Designing an antibody Fv against a carrier domain protein

The binder covers a largely helical surface, where a hydrophobic patch is bordered by acidic side chains, several of them on loops. The target is a carrier domain-containing protein from an Anaerolineales bacterium. All structures and binding outcomes here come from computational prediction, and none has been measured.

Target sequence: MSMQTVNMAQIQTTLLDVLSNLAPEKDLSLYESNTGIQEALDIDSFDYLNFLIELESLYGVAVPEADYDQLVTLDDVVDYLLDRL

Starting Fv: VH: QVQLVQSGAEVKKPGASVKVSCKASGYTFTRHDINWVRQAPGQGLEWIGWINAGSGSAKYNEKFKGRVTMTRDTSISTAYMELSRLRSDDTAVYYCATLLLGEGNLQQYWGQGTLVTVSS VL: DIQMTQSPSSLSASVGDRVTITCKASQNIYNGLAWFQQKPGKAPKALIYSASILQSGVPSRFSGSGSGTDFTLTISSLQPEDFATYYCQQLRSYPRTFGQGTKLEIK

Folding the sequences together gives this model.
């Protein structure tokens, strides 16, 4: 089976659901996917670490600490996953 | 070389306010948050809240909501926690802490603590 | 609020012993748990994030396990510098809450 059947829209929807659980007080319809996740959602570094760990669980894609600096915006995360799925 | 250096010990009377400072160095202050935690003598740890050092947005433990205000001054990389209407059971050591994520490490740093004593 | 209950509240052990400390959450916190060490008069020092991820610079004799509601900190061979109080903290929801602590003393 090919992981490549998962598309950008499906990943984005799933990630937005994850983010809504981390920041339930935020209106994610206002979130611009090319802006910083932590800044836009006012979540702390522990929340962001939990988000990154959940990505590994959801998609089976390893996200090593060395890559964390690449993962600032939702677009960054979607692209990262697509390259590895 | 990451450091969080807190202001000195304070003695206050009930009903007063205290403002504890936490000066950060060795990392990009505005890209991270500062958490505040306290510990009464002989007791465990209690989370007070955190502030986003970049945006200035804060979240507080509801136990302290209405009495606590967290602010920061980005020009001097310093966070502040002010607790008002002090009671004797606010006597504690107050700590600031930060988790550095994505600046080449995953590591938490703590200030040295600030003893606040509230007595009549 | 999510309550965190540590066991035991205190224990005595000898250098070289294997020690386990447990932490139980009142509801599912997944892997959102950190472990801290604190010595008298000092700030807490983080040991472990996300239940099992060791912070850089922490000796490999420390390890964490568990998920959901039941978590364990293990010290595989105690050293003299390990005598301290240990806290868990849940980081899944607000307010962040700590366990009551476990004091590890020299036997």

Numbering runs sequentially along each chain, not by an antibody scheme. Binder residues are marked VH or VL, and unmarked residues belong to the target. Each step is compared with the parent sequence, the best design up to that point.

Step 1. VL I53K/R96G replaces an isoleucine that rests on the target's Ile53 and an arginine that forms salt bridges with Asp44 and Asp47. The result is a predicted gain, and this becomes the parent sequence. VL Lys53 only grazes the target and VL Gly96 makes no lasting contact, so the substituted sites do not explain it. New hydrogen bonds elsewhere may contribute, from VH Asn52 to the Glu39 backbone and from VL Tyr49 to Glu65.

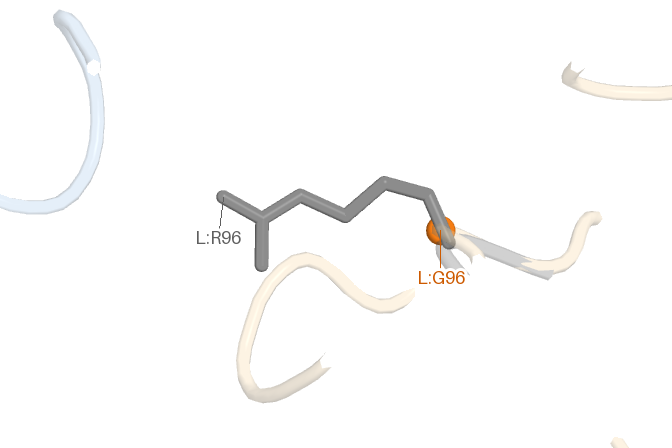
VL R96G, with the old binder overlaid on the new pose, the old side chain gray and the new orange; target residues, blue in close-ups, are too distant to appear here. The close-ups each come from a single predicted structure, whose polar contacts are dashed; the description keeps to bonds found in a majority of the models.

Step 2. VH L101R and VL K53M change a leucine packed against Ser45, Tyr48 and Leu49, and a lysine that brushes Ile53. A large predicted loss follows, and the model cannot place the binder reliably. A charge forced into a mostly hydrophobic site is a plausible cause, though the methionine is not tested separately.

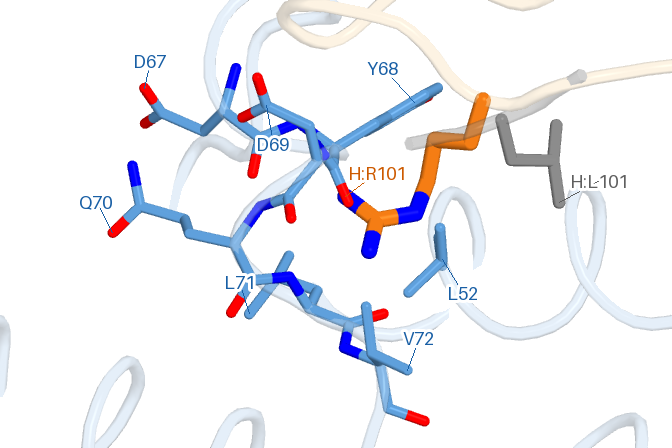
VH L101R, overlaid on the parent pose, near target Leu52, Tyr68 and Asp69.

Step 3. VH E103S/L106V joins VL G32A/G96R. VH Leu106 packs against Leu49 and Glu65, VH Glu103 and VL Gly32 skim Asp69 and Phe46 respectively, and VL Gly96 has no steady partner. This brings a predicted gain, and all four substitutions are carried forward. VH Val106 adds packing on Tyr68 and a backbone hydrogen bond to Glu65, while VL Arg96 recovers both salt bridges. These contacts, and one less negative charge near Asp69, may all help.

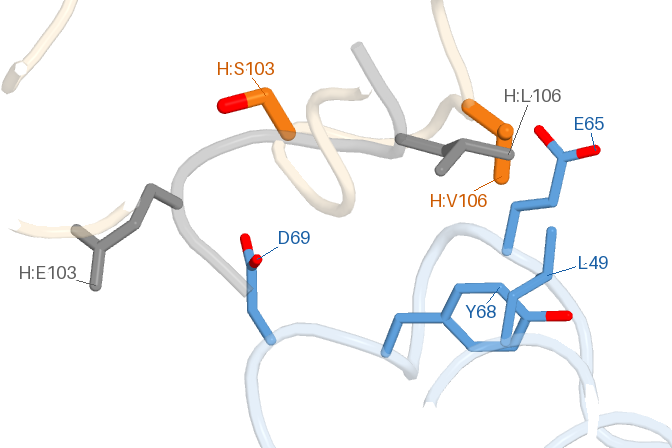
VH E103S/L106V with target Leu49, Glu65, Tyr68 and Asp69.

Step 4. VH A58T and VL L91Y alter an alanine without steady target contact and a leucine that lies against Phe46, its backbone hydrogen-bonded to Asn50. The pair gives a predicted loss. VL Tyr91 keeps both contacts and also packs on Asn50, while VH Thr58 stays clear of the target. The ring may fit less comfortably, but the contacts show no obvious defect.

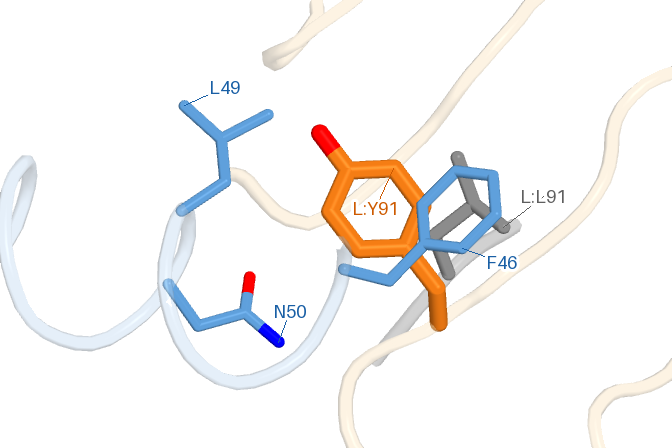
VL L91Y with target Phe46, Leu49 and Asn50.

Step 5. VH S103E/V106L and VL A32G/S52N undo three substitutions from step 3 and change a serine that lacks a target partner. VH Val106 contacts Leu49, Glu65 and Tyr68, while VH Ser103 and VL Ala32 lightly touch Asp69 and Asn50 respectively. The outcome is a predicted loss. VH Glu103 makes a backbone hydrogen bond to Asp69, but VH Leu106 loses the one to Glu65. Since VL Arg96 remains, it probably does not explain step 3 alone.

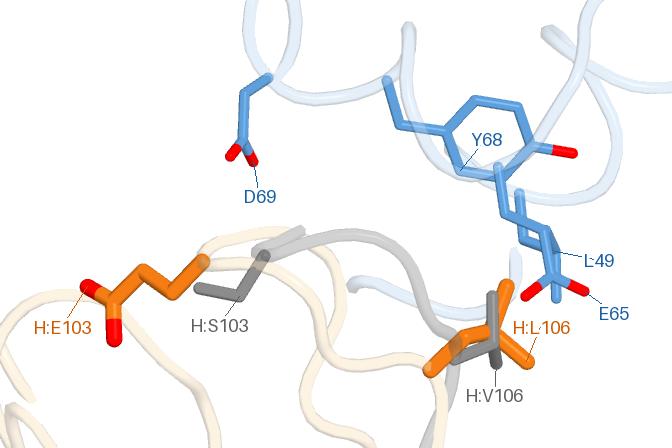
VH S103E/V106L with target Leu49, Glu65, Tyr68 and Asp69.

Step 6. VH N35Q/K59R replaces an asparagine just within reach of Asp44 and Phe46, and a lysine that pairs with Glu25 and hydrogen-bonds to the Asp42 backbone. A predicted gain makes this the new parent sequence. VH Gln35 hydrogen-bonds to Asp44 and packs against Phe46, while VH Arg59 keeps only the salt bridge. Glutamine's extra methylene probably supplies useful reach.

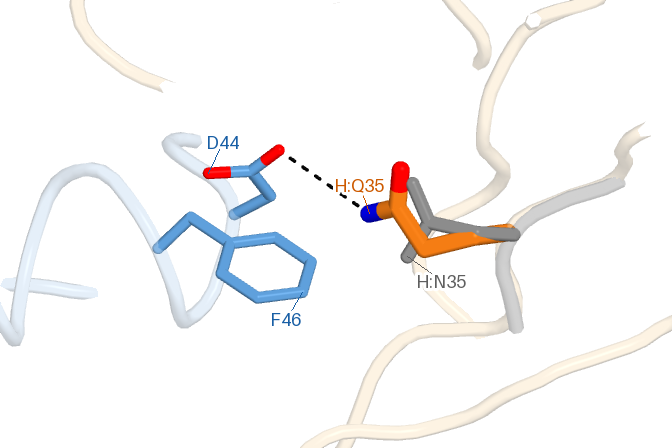
VH N35Q with target Asp44 and Phe46.

Step 7. VL Y49S/K53Y changes a framework tyrosine that packs on Leu49 and Glu65 and hydrogen-bonds to the latter, along with a lysine now resting on Ile53. The predicted loss is large. VL Tyr53 takes over the Glu65 bond, but VL Ser49 hardly reaches Leu49, and VL Leu91 loses its bond to Asn50. Relocating the tyrosine apparently leaves the hydrophobic patch less well covered.

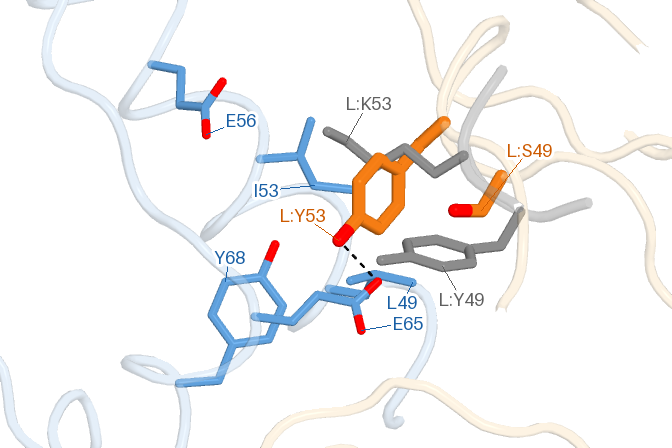
VL Y49S/K53Y with target Leu49, Ile53 and Glu65.

Step 8. VH D33K/L99I changes two residues that hydrogen-bond to Ser45. The aspartate also lies against Asp44, and the leucine against Ser45, Phe46 and Leu49. This causes a large predicted loss, with no dependable binding pose. Lysine might seem suited to an acidic target, but it cannot accept hydrogen bonds as aspartate does. Isoleucine's branching near the backbone may also disturb the fit.

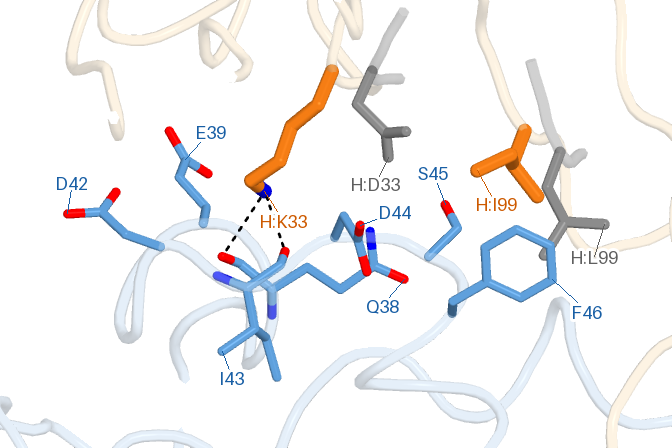
VH D33K/L99I, overlaid on the parent pose, near target Asp44, Ser45 and Phe46.

Step 9. VH R59K and VL A32P replace the arginine paired with Glu25 and an alanine at the edge of Asn50. Predicted binding is essentially unchanged, so the parent sequence stays. VH Lys59 keeps the salt bridge and regains the Asp42 backbone bond, and VL Pro32 packs on Asn50. Either positive residue seems acceptable, which points tentatively to VH Gln35 as the source of step 6's gain.

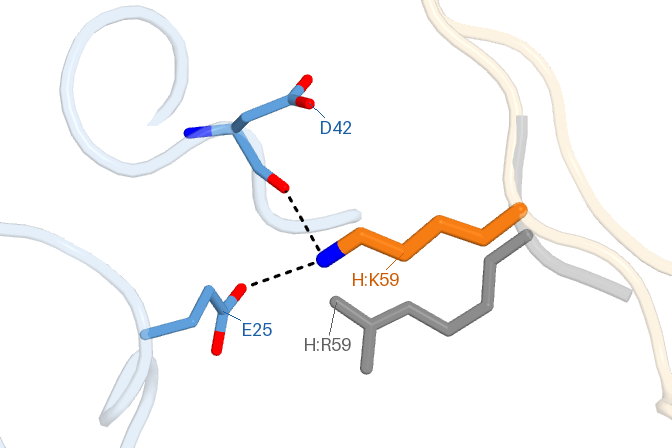
VH R59K with target Glu25 and Asp42.

Step 10. VH D33S/W50L/L99F comes with VL R92Y. Besides the two Ser45 partners, this replaces a tryptophan lying across Asp42, Ile43 and Asp44, and an arginine that grazes Asp47 and Asn50. The combination produces a large predicted loss. VH Phe99 preserves the leucine's contacts, but VH Ser33 drops the Ser45 bonds, VH Leu50 scarcely meets the loop, and VH Gln35 loses its Asp44 bond. A weaker hold on this region is the likely cause.

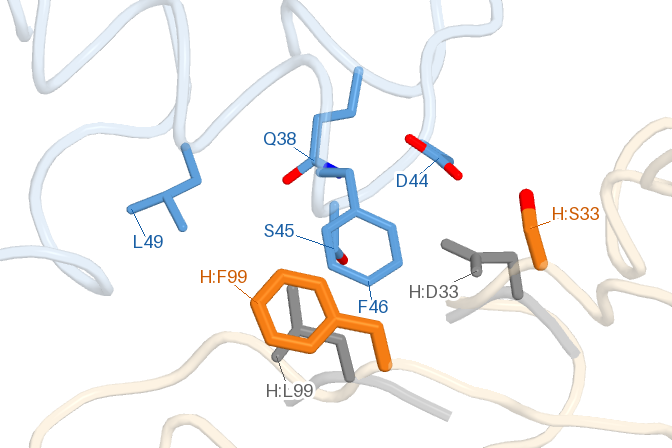
VH D33S/L99F with target Asp44, Ser45, Phe46 and Leu49.

Step 11. VH L99Y and VL Y94L exchange the leucine on Ser45, Phe46 and Leu49, and a tyrosine hydrogen-bonded to Asp47. A large loss is predicted. VH Tyr99 gives up the backbone bond to Ser45 and the Leu49 packing, while VL Leu94 finds no steady partner. VH Val106 also leaves Leu49, suggesting that the bulky ring disturbs its neighbours.

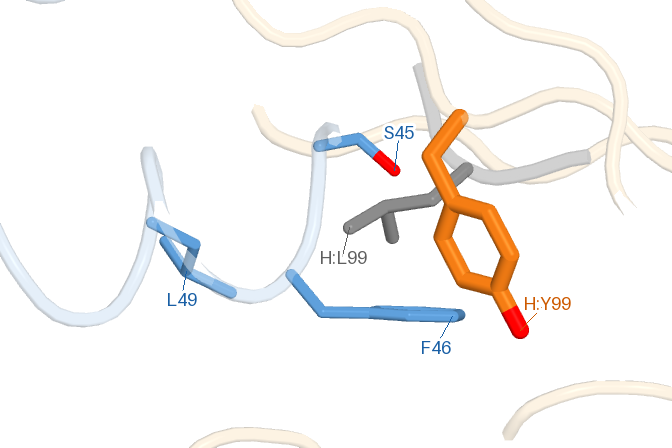
VH L99Y with target Ser45, Phe46 and Leu49.

Step 12. VH S103L/G104R accompanies VL S50L/R96Y. VH Ser103 now makes a backbone hydrogen bond to Asp69, and VH Gly104 skirts Glu65, Ala66 and Asp69. VL Ser50 rests on Ile53, and VL Arg96 bridges Asp44 and Asp47. Together they give a large predicted loss. VL Tyr96 hydrogen-bonds to Asp44 and VL Leu50 reaches Leu49, but both salt bridges and the Asp69 bond disappear. Step 1 tolerated losing that arginine, so added bulk or an altered VH loop may share responsibility.

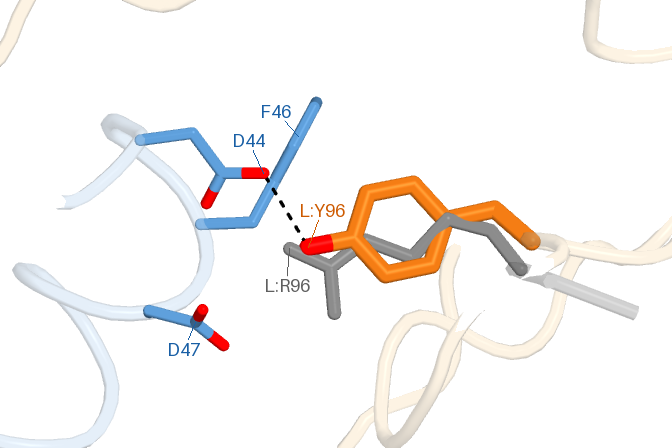
VL R96Y with target Asp44, Phe46 and Asp47.

Step 13. VL L91F/Y94K replaces the leucine contacting Phe46 and Asn50, and the tyrosine bonded to Asp47. The model returns a predicted loss. VL Phe91 spreads onto Leu49 and Ile53, and VL Lys94 forms a salt bridge with Asp47. However, VH Val106, VH Gln108 and VL Lys53 each lose hydrophobic contact, so the ring may gain its packing at their expense.

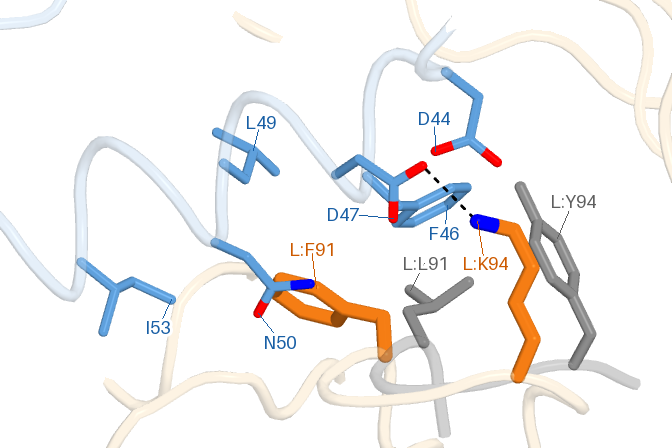
VL L91F/Y94K with target Phe46, Asp47, Leu49 and Ile53.

Step 14. VH R59E/L101F/G102A is combined with VL L91P. In the parent sequence, VH Arg59 pairs with Glu25, VH Leu101 packs on Ser45, Tyr48 and Leu49, VH Gly102 brushes Asp69, and VL Leu91 contacts Phe46 and Asn50. The result is a predicted loss. VH Phe101 trades Ser45 for Tyr68, VH Glu59 and VH Ala102 have no steady contacts, and VL Pro91 loses the backbone bond to Asn50. That lost bond and the charge reversal near Glu25 are both plausible costs.

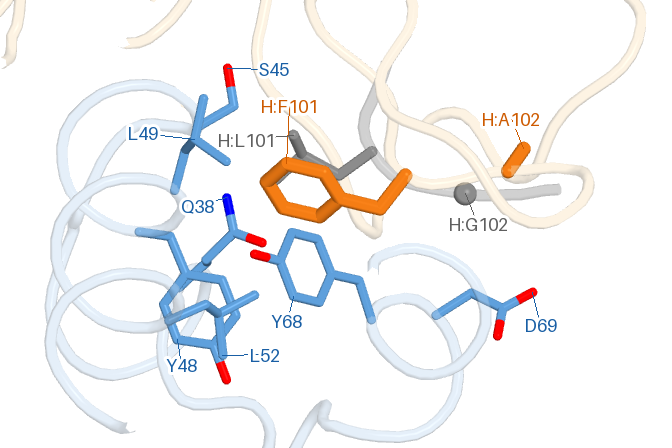
VH L101F/G102A with target Tyr48, Leu49, Tyr68 and Asp69.

Step 15. VH N52D/R59H/N105Y comes with VL Y94V. The two asparagines lightly touch Asp42 and Glu65 respectively, the arginine pairs with Glu25, and the tyrosine bonds to Asp47. Predicted binding stays about level, and the parent sequence is kept. VH His59 hydrogen-bonds to Asp42, VH Asp52 puts a like charge beside that residue, and VL Val94 loses steady contact. Neither the Glu25 salt bridge nor the tyrosine's Asp47 bond appears essential.

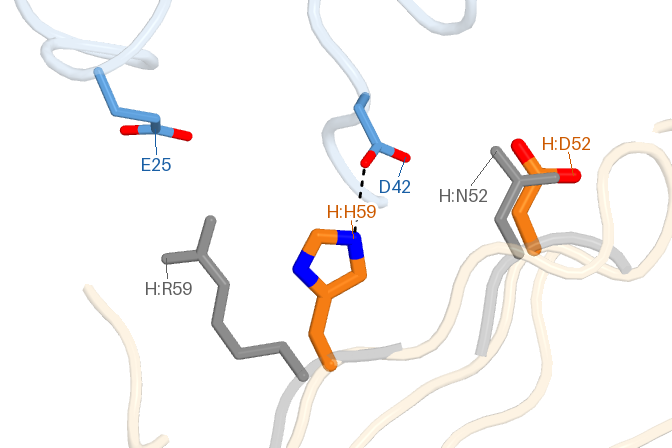
VH N52D/R59H with target Glu25 and Asp42.

The best design is the one from step 6, a large predicted gain over the start with a confidently modelled interface. It carries VH N35Q/K59R/E103S/L106V and VL G32A/I53K.

Final Fv: VH: QVQLVQSGAEVKKPGASVKVSCKASGYTFTRHDIQWVRQAPGQGLEWIGWINAGSGSARYNEKFKGRVTMTRDTSISTAYMELSRLRSDDTAVYYCATLLLGSGNVQQYWGQGTLVTVSS VL: DIQMTQSPSSLSASVGDRVTITCKASQNIYNALAWFQQKPGKAPKALIYSASKLQSGVPSRFSGSGSGTDFTLTISSLQPEDFATYYCQQLRSYPRTFGQGTKLEIK

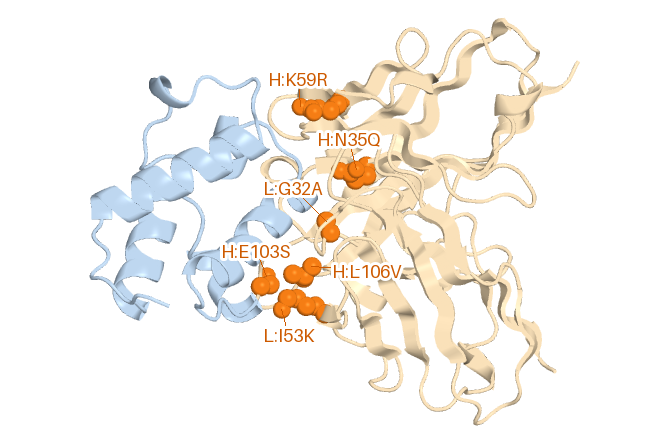
The final complex, with the target pale blue, the binder pale orange and side chains that differ from the start as orange spheres.

The predictions favor mostly aliphatic side chains over the patch around Phe46, Tyr48 and Leu49: leucine at VH 99, VH 101 and VL 91, and valine at VH 106. The aromatic VL Tyr49 also covers Leu49 while bonding to Glu65. Around Asp42 to Asp47, they favor a hydrogen-bond acceptor for Ser45 (VH Asp33), a long amide (VH Gln35), a broad ring (VH Trp50) and a positive charge (VL Arg96), although step 1 gains without that charge. VH 59 and VL 94 appear more tolerant.

Because substitutions come in groups, the cautions are inferences. The predictions disfavor rings at VH 99 and VL 91, positive charges at VH 33 and VH 101, and smaller residues at VH 50 and VL 49. On this target, extra contacts and opposite charges seem to help only when the surrounding packing and hydrogen bonds survive.